# Editing an antibody against bleomycin resistance protein

The target is a bacterial bleomycin resistance protein: MPSRFSRTTPVLRIFDIAKAREFYLDYLGFRLDWEHRFEPDLPLYMQVSRDDAVLHLSEHHGDCSPGAKLLLDTTGLRDYHAELAAKGYTYLRPGLETPPWGGLTMTVTDPFSNRIVFTERTDETIGV

The starting antibody Fv, with heavy chain (HC) and light chain (LC) each numbered sequentially: VH: EVTLKESGPALVKPTQTLTLTCTFSGFSLDDAFSDVGWIRQPPGKALEWLANIHWNDNKAYNPSLKNRLTISKDTSKNQVVLTMTNMDPVDTATYYCARSKTLKDEVWGQGTMVTVSS VL: DIQMTQSPSSLSASVGDRVTITCLASEDVYLYLAWYQQKPGKAPKLLIYAASYLRSGVPSRFSGSGSGTDYTLTISSLQPEDFATYYCQQLLSDSWTFGGGTKVEIK

Folding the sequences together gives this model.
Amino acid sequence: MPSRFSRTTPVLRIFDIAKAREFYLDYLGFRLDWEHRFEPDLPLYMQVSRDDAVLHLSEHHGDCSPGAKLLLDTTGLRDYHAELAAKGYTYLRPGLETPPWGGLTMTVTDPFSNRIVFTERTDETIGV
Amino acid sequence: EVTLKESGPALVKPTQTLTLTCTFSGFSLDDAFSDVGWIRQPPGKALEWLANIHWNDNKAYNPSLKNRLTISKDTSKNQVVLTMTNMDPVDTATYYCARSKTLKDEVWGQGTMVTVSS
Amino acid sequence: DIQMTQSPSSLSASVGDRVTITCLASEDVYLYLAWYQQKPGKAPKLLIYAASYLRSGVPSRFSGSGSGTDYTLTISSLQPEDFATYYCQQLLSDSWTFGGGTKVEIK
């Protein structure tokens, strides 16, 4: 039977559960799907999602490095930007950019230097 | 309950260094995305931003004053300190500290009047 | 740095008037714009954040609008307690640049 790849689930390095919950749940509006800890004082691992986007967040030292960057395909990015702005954070204040190839992007940086680039393409930018 | 209070000298002579302390309670300086800033207002004049210190210890300064300003924090004392060198009578103002994480929870101190004169 | 130009610098109006104050930014501030009210001898009080959102407890006669570089504070029906100086503030950059202020006198 031919193999087929589908959804990718990025694993992002975190160092502080409270900061991660605030950024991904309260600010970005992701929901907490589940969390796992082998024992009470051991590192936490969690899945968060919004719409079709699914991320894993890991305190485990060996799972991944901090400072990852991912691109997240988005529609309605101006509305999402306004949603984030309305939360009133003085430190978290992403702008909107129009890349040279068209479309619209918004970059957010989490407390651990991971970056998410929300990317809205025009029909002319299909493929990237 | 979040509170802030400015303290420092009411009178400073020209050329002296001003040190202002903002003491606060009800939050941690290490709370993610929180900021503490200093703003001044000369009598009868507009608000002028001076400096910020962010939760991650990043700092920003008003470019016209940056050579005279230093901001730092001491999390164990719940304090943010502003130092301004080479004071001049034009620096006479009310000095405010303010804390914000979101603007919905922004808090200002009552302000402290600093007079610079011989 | 982002420059904020606020106009008018002062105005006089009667109770019940509609008052409009404008703030121009030197570059797009992406809705990261706040409005403050300050009464003599008091610290500034936040009225509006994110260009158009009222802080809890602010009367509904206050409203904010605008986008890009152009922002407006409106008081739909001026009341005697609205005598104050109003400031805009941009929050896009690390600097918290204020506008020059608008003194509103009730007449």

All the structures and binding effects we discuss are computed predictions, and none has been measured at the bench.

## Round 1: HC T102V

We begin in CDR-H3, where HC T102 rests against target G88 and Y89, and change it to valine. The variant is a far poorer predicted binder, so the starting design remains the current lead. The antibody can no longer be placed reliably on the target. Valine is about the size of threonine, which suggests that the missing hydroxyl matters, perhaps for holding the loop in shape.

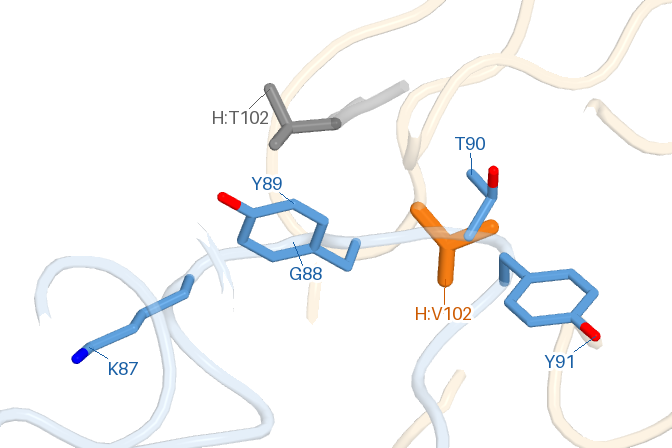
HC T102V laid onto the earlier pose, with the old side chain gray, the new one orange and target K87 through Y91 blue. In every panel, a dashed line is a polar contact in that particular model; the text follows the consensus of the predictions, so the two can differ.

## Round 2: HC A32W / LC S93E

HC A32 in CDR-H1 touches target K19, while LC S93 in CDR-L3 only grazes target R93. With tryptophan and glutamate in their places, the design underperforms in silico, and we keep neither. The tryptophan reaches target K19, E22 and P111, and the glutamate stays marginal. Meanwhile HC F33 loses target P111, and HC K101 loses target Y89. The bulky ring may crowd its neighbours, though we cannot separate the two edits.

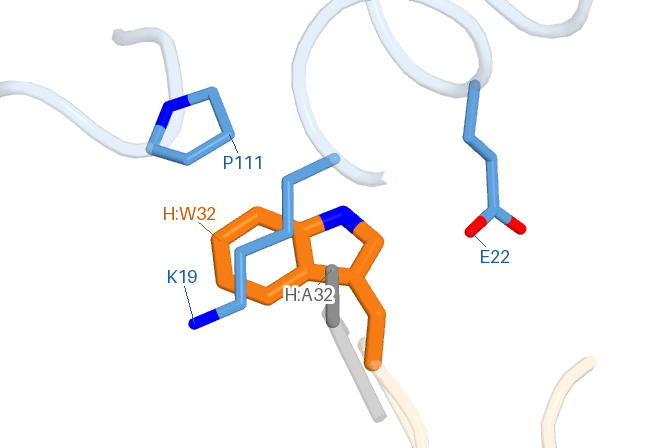
HC A32W with target K19, E22 and P111.

## Round 3: LC Y32D

In CDR-L1, LC Y32 lies against target A85, R93 and P94 and hydrogen-bonds to the P94 backbone. Aspartate here is predicted to weaken binding severely, and the tyrosine stays. No dependable complex emerges. A negative charge might seem suited to the nearby arginine, but such a short side chain probably replaces neither the ring's surface nor its reach.

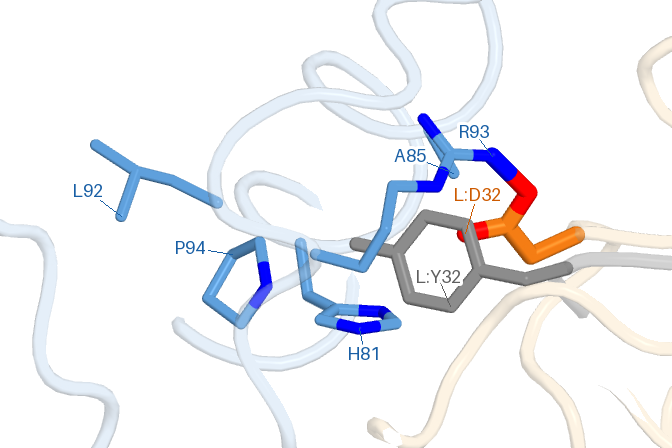
LC Y32D amid target H81, A85, L92, R93 and P94.

## Round 4: HC L103D

Next we put aspartate at HC L103 in CDR-H3, which contacts target T90 and forms a backbone-to-backbone hydrogen bond with target G88. This design badly underperforms the current lead in silico and is dropped. Its position on the target is uncertain. A plausible cause is the cost of burying a charge where leucine shelters a backbone bond from water.

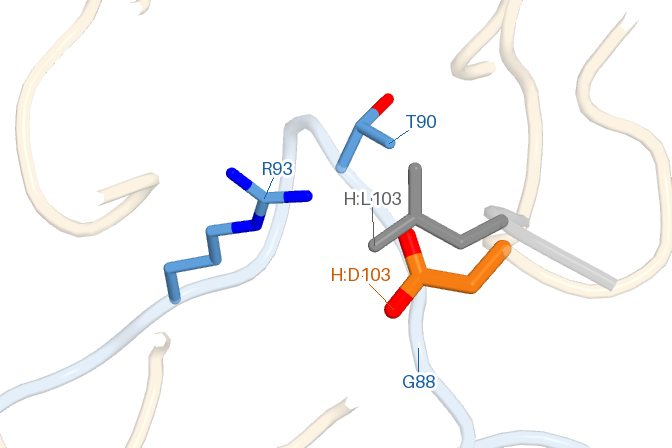
HC L103D with target G88, T90 and R93.

## Round 5: HC D35G

HC D35 in CDR-H1 hydrogen-bonds to target T90. What happens when glycine removes that side chain? We get a better predicted binder, which becomes the current lead. Glycine makes no lasting target contact, but HC N58 now hydrogen-bonds to target Y91, and the HC S100 backbone to target T90. Removing a charged group may let the surrounding loops settle more favorably.

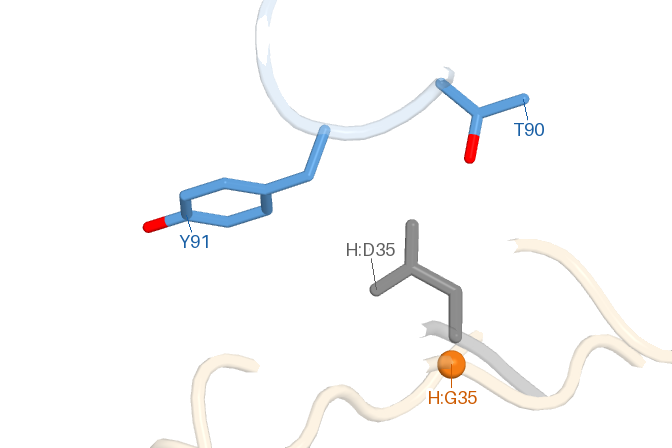
HC D35G beside target T90 and Y91.

## Round 6: HC N58E

Now HC N58, the CDR-H2 residue bonded to target Y91, becomes glutamate. Predicted binding is essentially unchanged, and the current lead stands. Glutamate keeps the hydrogen bond and also leans against that tyrosine, while LC L31 picks up target H81. These additions apparently count for little here.

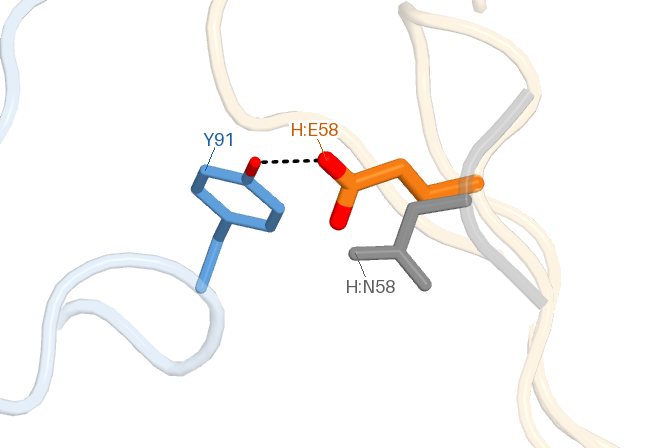
HC N58E next to target Y91.

## Round 7: HC W55Y/T102K

Tyrosine replaces HC W55, which meets target Y91 from CDR-H2, and lysine replaces HC T102, beside target G88 and Y89. The pair is predicted to weaken binding sharply, so we set it aside. There is no trustworthy bound arrangement to inspect. Round 1 makes the loss of threonine a reasonable suspect, but the smaller ring at HC 55 could contribute too.

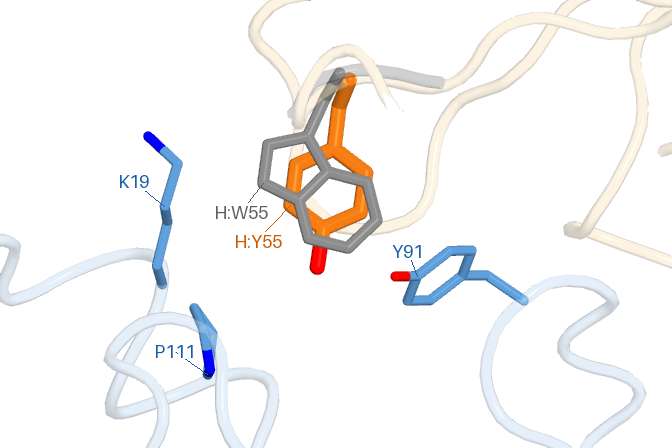
HC W55Y superimposed on the earlier pose, with target K19, Y91 and P111.

## Round 8: HC F33Q

HC F33 in CDR-H1 nestles among target F23, Y89, Y91, L92 and P111. Changing it to glutamine gives a much poorer predicted binder, and we retain phenylalanine. The prediction settles on no convincing complex. This patch is largely aromatic and aliphatic, so a flexible polar amide is probably a poor substitute for a hydrophobic ring.

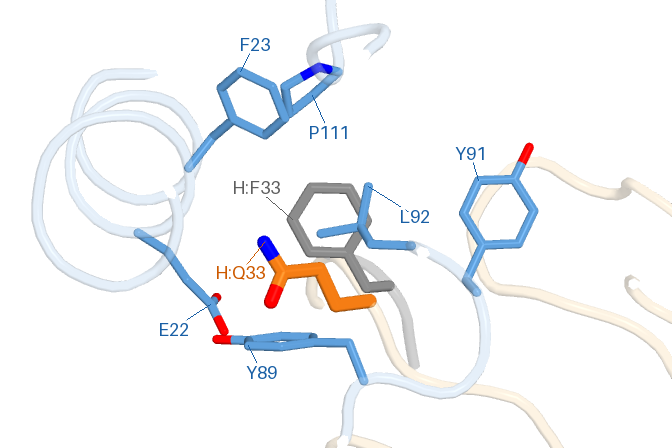
HC F33Q laid onto the earlier pose, with target E22, F23, Y89, Y91, L92 and P111.

## Round 9: LC L92Y

In CDR-L3, LC L92 hydrogen-bonds to target R93 through its backbone. The tyrosine variant outperforms the current lead in silico and takes its place, carrying HC D35G along. The backbone bond survives, the ring contacts target G95, and LC W96 gains target R93, although HC N58 loses its bond to target Y91. Glycine leaves the target's backbone exposed, which likely suits a flat ring.

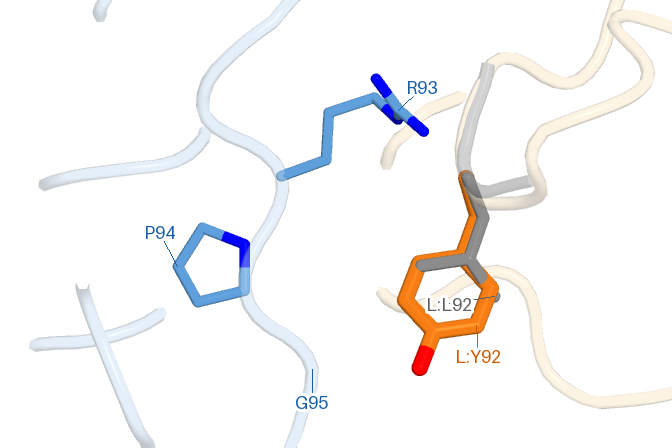
LC L92Y with target R93, P94 and G95.

## Round 10: HC F33V

We return to HC F33, now touching target E22 as well as its hydrophobic patch, and try valine. The edit is predicted to weaken binding and is left behind. Valine reaches only target Y91; elsewhere, HC N58 loses touch with that residue and LC W96 with target R93. Alongside the glutamine result, this suggests that the site needs both hydrophobicity and bulk.

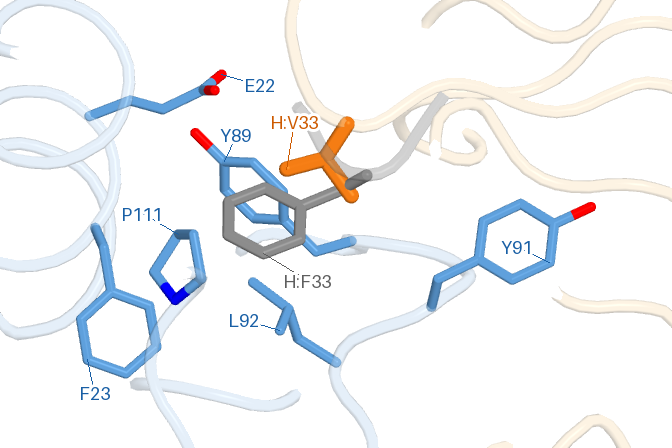
HC F33V facing target E22, F23, Y89, Y91, L92 and P111.

## Round 11: HC D30T

HC D30 in CDR-H1 just brushes target K19. With threonine there, we have a far poorer predicted binder, so aspartate stays. Threonine has no consistent target partner. HC F33 loses target Y91, HC T102 loses target G88, and the LC S93 backbone loses a bond to target R93. The old residue's faint contact does not explain so large an effect; a change in loop shape is one possibility.

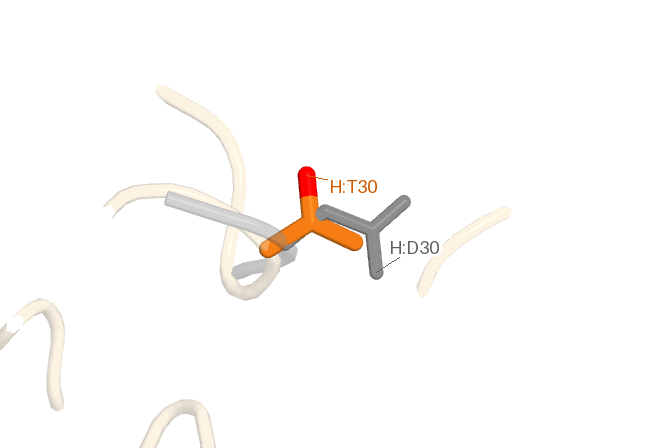
HC D30T, with the old binder laid onto the new pose and no target residue near enough to draw.

## Round 12: HC N58E / LC L91Y

Glutamate again replaces HC N58, now resting against target Y91, and tyrosine replaces LC L91 in CDR-L3, whose backbone bonds to target R93. Together they are predicted to strengthen binding, and both enter the current lead.

HC E58 touches and hydrogen-bonds to target Y91. LC Y91 keeps the backbone bond and adds contact with target T90. In this comparison, HC K101 gains target Y89 but loses its backbone bond to target T90, and LC W96 leaves target R93. Round 6 hints that the new ring matters, but it is never tested alone, and the edits may cooperate.

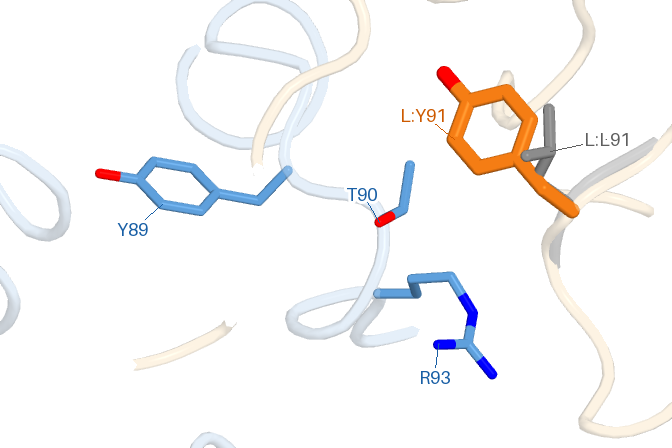
LC L91Y with target Y89, T90 and R93.

## Round 13: HC F33Y

This edit adds a hydroxyl to HC F33, which contacts target E22, F23, Y89, Y91, L92 and P111. The variant performs about equally in silico, and we stay with the current lead. Tyrosine gives up target F23 and P111 but holds the rest. LC A50 gains target A85, while the HC S100 backbone loses target T90. Keeping the aromatic ring seems to preserve what glutamine and valine cannot.

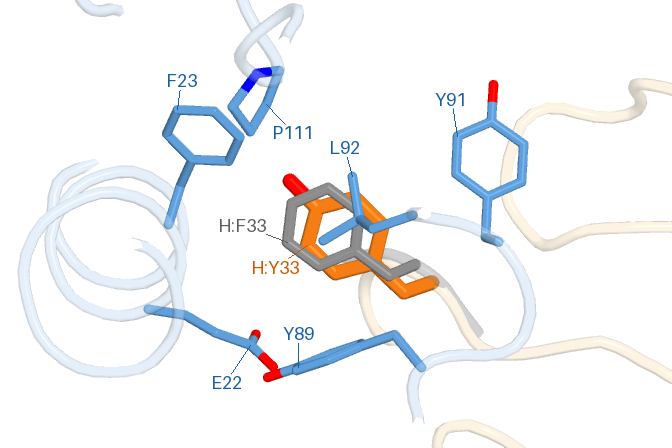
HC F33Y among target E22, F23, Y89, Y91, L92 and P111.

## Round 14: HC H54Y/K104E

HC H54 in CDR-H2 sits against target Y91, and HC K104 in CDR-H3 against target K87. Changing them to tyrosine and glutamate leaves predicted binding about level, and neither is adopted. The new ring still meets target Y91, while glutamate finds no stable partner. Reversing the charge near a target lysine thus yields no salt bridge, perhaps because the side chain favors the solvent.

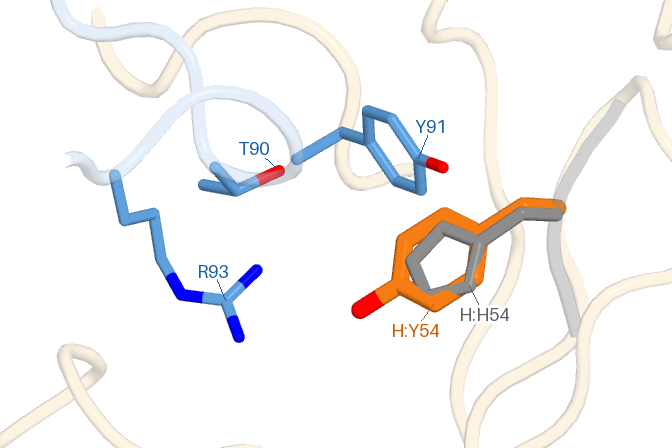
HC H54Y with target T90, Y91 and R93.

## Round 15: HC K104I

Now HC K104, the neighbour of target K87, becomes isoleucine. The design underperforms by a wide margin in silico and is discarded. Isoleucine only skims target A86. Along the loop, HC S100 loses a hydrogen bond to target T90, HC K101 loses target Y89, and HC T102 loses target G88. Since glutamate is tolerated in round 14, the likelier problem is a branched hydrophobic residue distorting CDR-H3, rather than the missing positive charge.

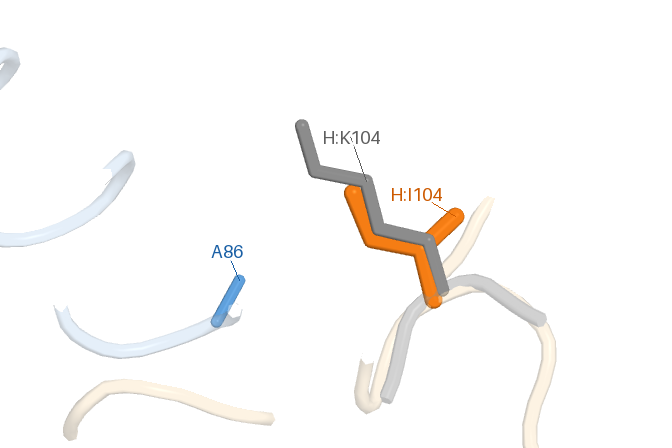
HC K104I near target A86, with the old binder laid onto the new pose.

## Round 16: HC H54Y

Here tyrosine replaces HC H54, beside target Y91, with no accompanying edit. It makes a comparable predicted binder, so the current lead is unchanged. Tyrosine maintains the contact, although HC W55 loses its own with target Y91. Either ring appears acceptable, which also suggests that round 14 hides no large opposing effects.

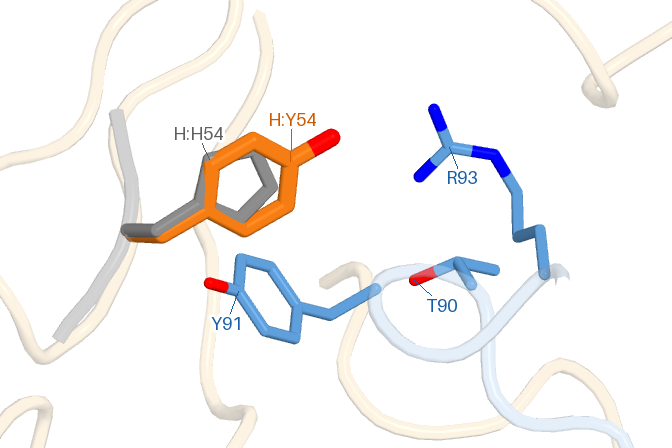
HC H54Y as a single edit, with target T90, Y91 and R93.

## Round 17: LC Y49M

LC Y49 is a framework residue touching target G88. Methionine makes no appreciable difference to predicted binding and is not carried forward. It covers the same glycine, while LC A50 gains target A85 and HC S100 stops nestling against target T90. This contact probably needs some nonpolar surface without requiring a ring.

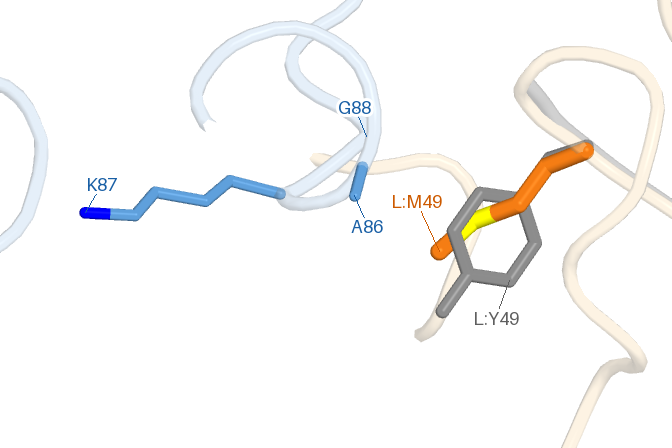
LC Y49M beside target A86, K87 and G88.

## The edits taken together

The best design in the series comes from round 12 and carries HC D35G/N58E and LC L91Y/L92Y. It is a far better predicted binder than the start, with a confidently modelled interface.

Its sequence is: VH: EVTLKESGPALVKPTQTLTLTCTFSGFSLDDAFSGVGWIRQPPGKALEWLANIHWNDEKAYNPSLKNRLTISKDTSKNQVVLTMTNMDPVDTATYYCARSKTLKDEVWGQGTMVTVSS VL: DIQMTQSPSSLSASVGDRVTITCLASEDVYLYLAWYQQKPGKAPKLLIYAASYLRSGVPSRFSGSGSGTDYTLTISSLQPEDFATYYCQQYYSDSWTFGGGTKVEIK

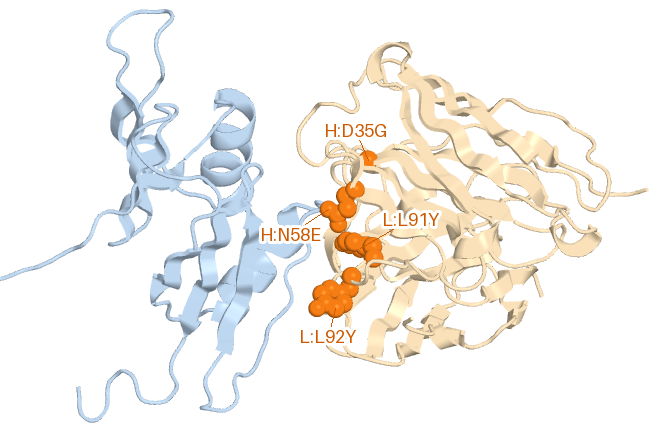
The whole final complex, with the target pale blue, the binder pale orange and side chains that differ from the start as orange spheres.

So what does this target want? The predictions favor a binder that grips the target loop from G88 to L96 with rings and backbone hydrogen bonds. They favor phenylalanine or tyrosine at HC 33 for the hydrophobic patch, and tyrosine at LC 32 and LC 92 along target R93 to G95. Tyrosine at LC 91 paired with glutamate at HC 58 suits target T90 and Y91, and glycine is preferred over aspartate at HC 35.

In CDR-H3, they favor threonine at HC 102, leucine at HC 103 and a flexible, charged residue at HC 104. Modelled salt bridges join HC K101 to target E22 and LC D94 to target R93, though no edit tests them. HC 54 and LC 49 allow some latitude.

The predictions argue against small or polar nonaromatic residues at HC 33, aspartate at LC 32 or HC 103, and branched hydrophobic residues at HC 102 or HC 104. They also favor keeping HC D30, a reminder that a residue with little direct contact can still matter.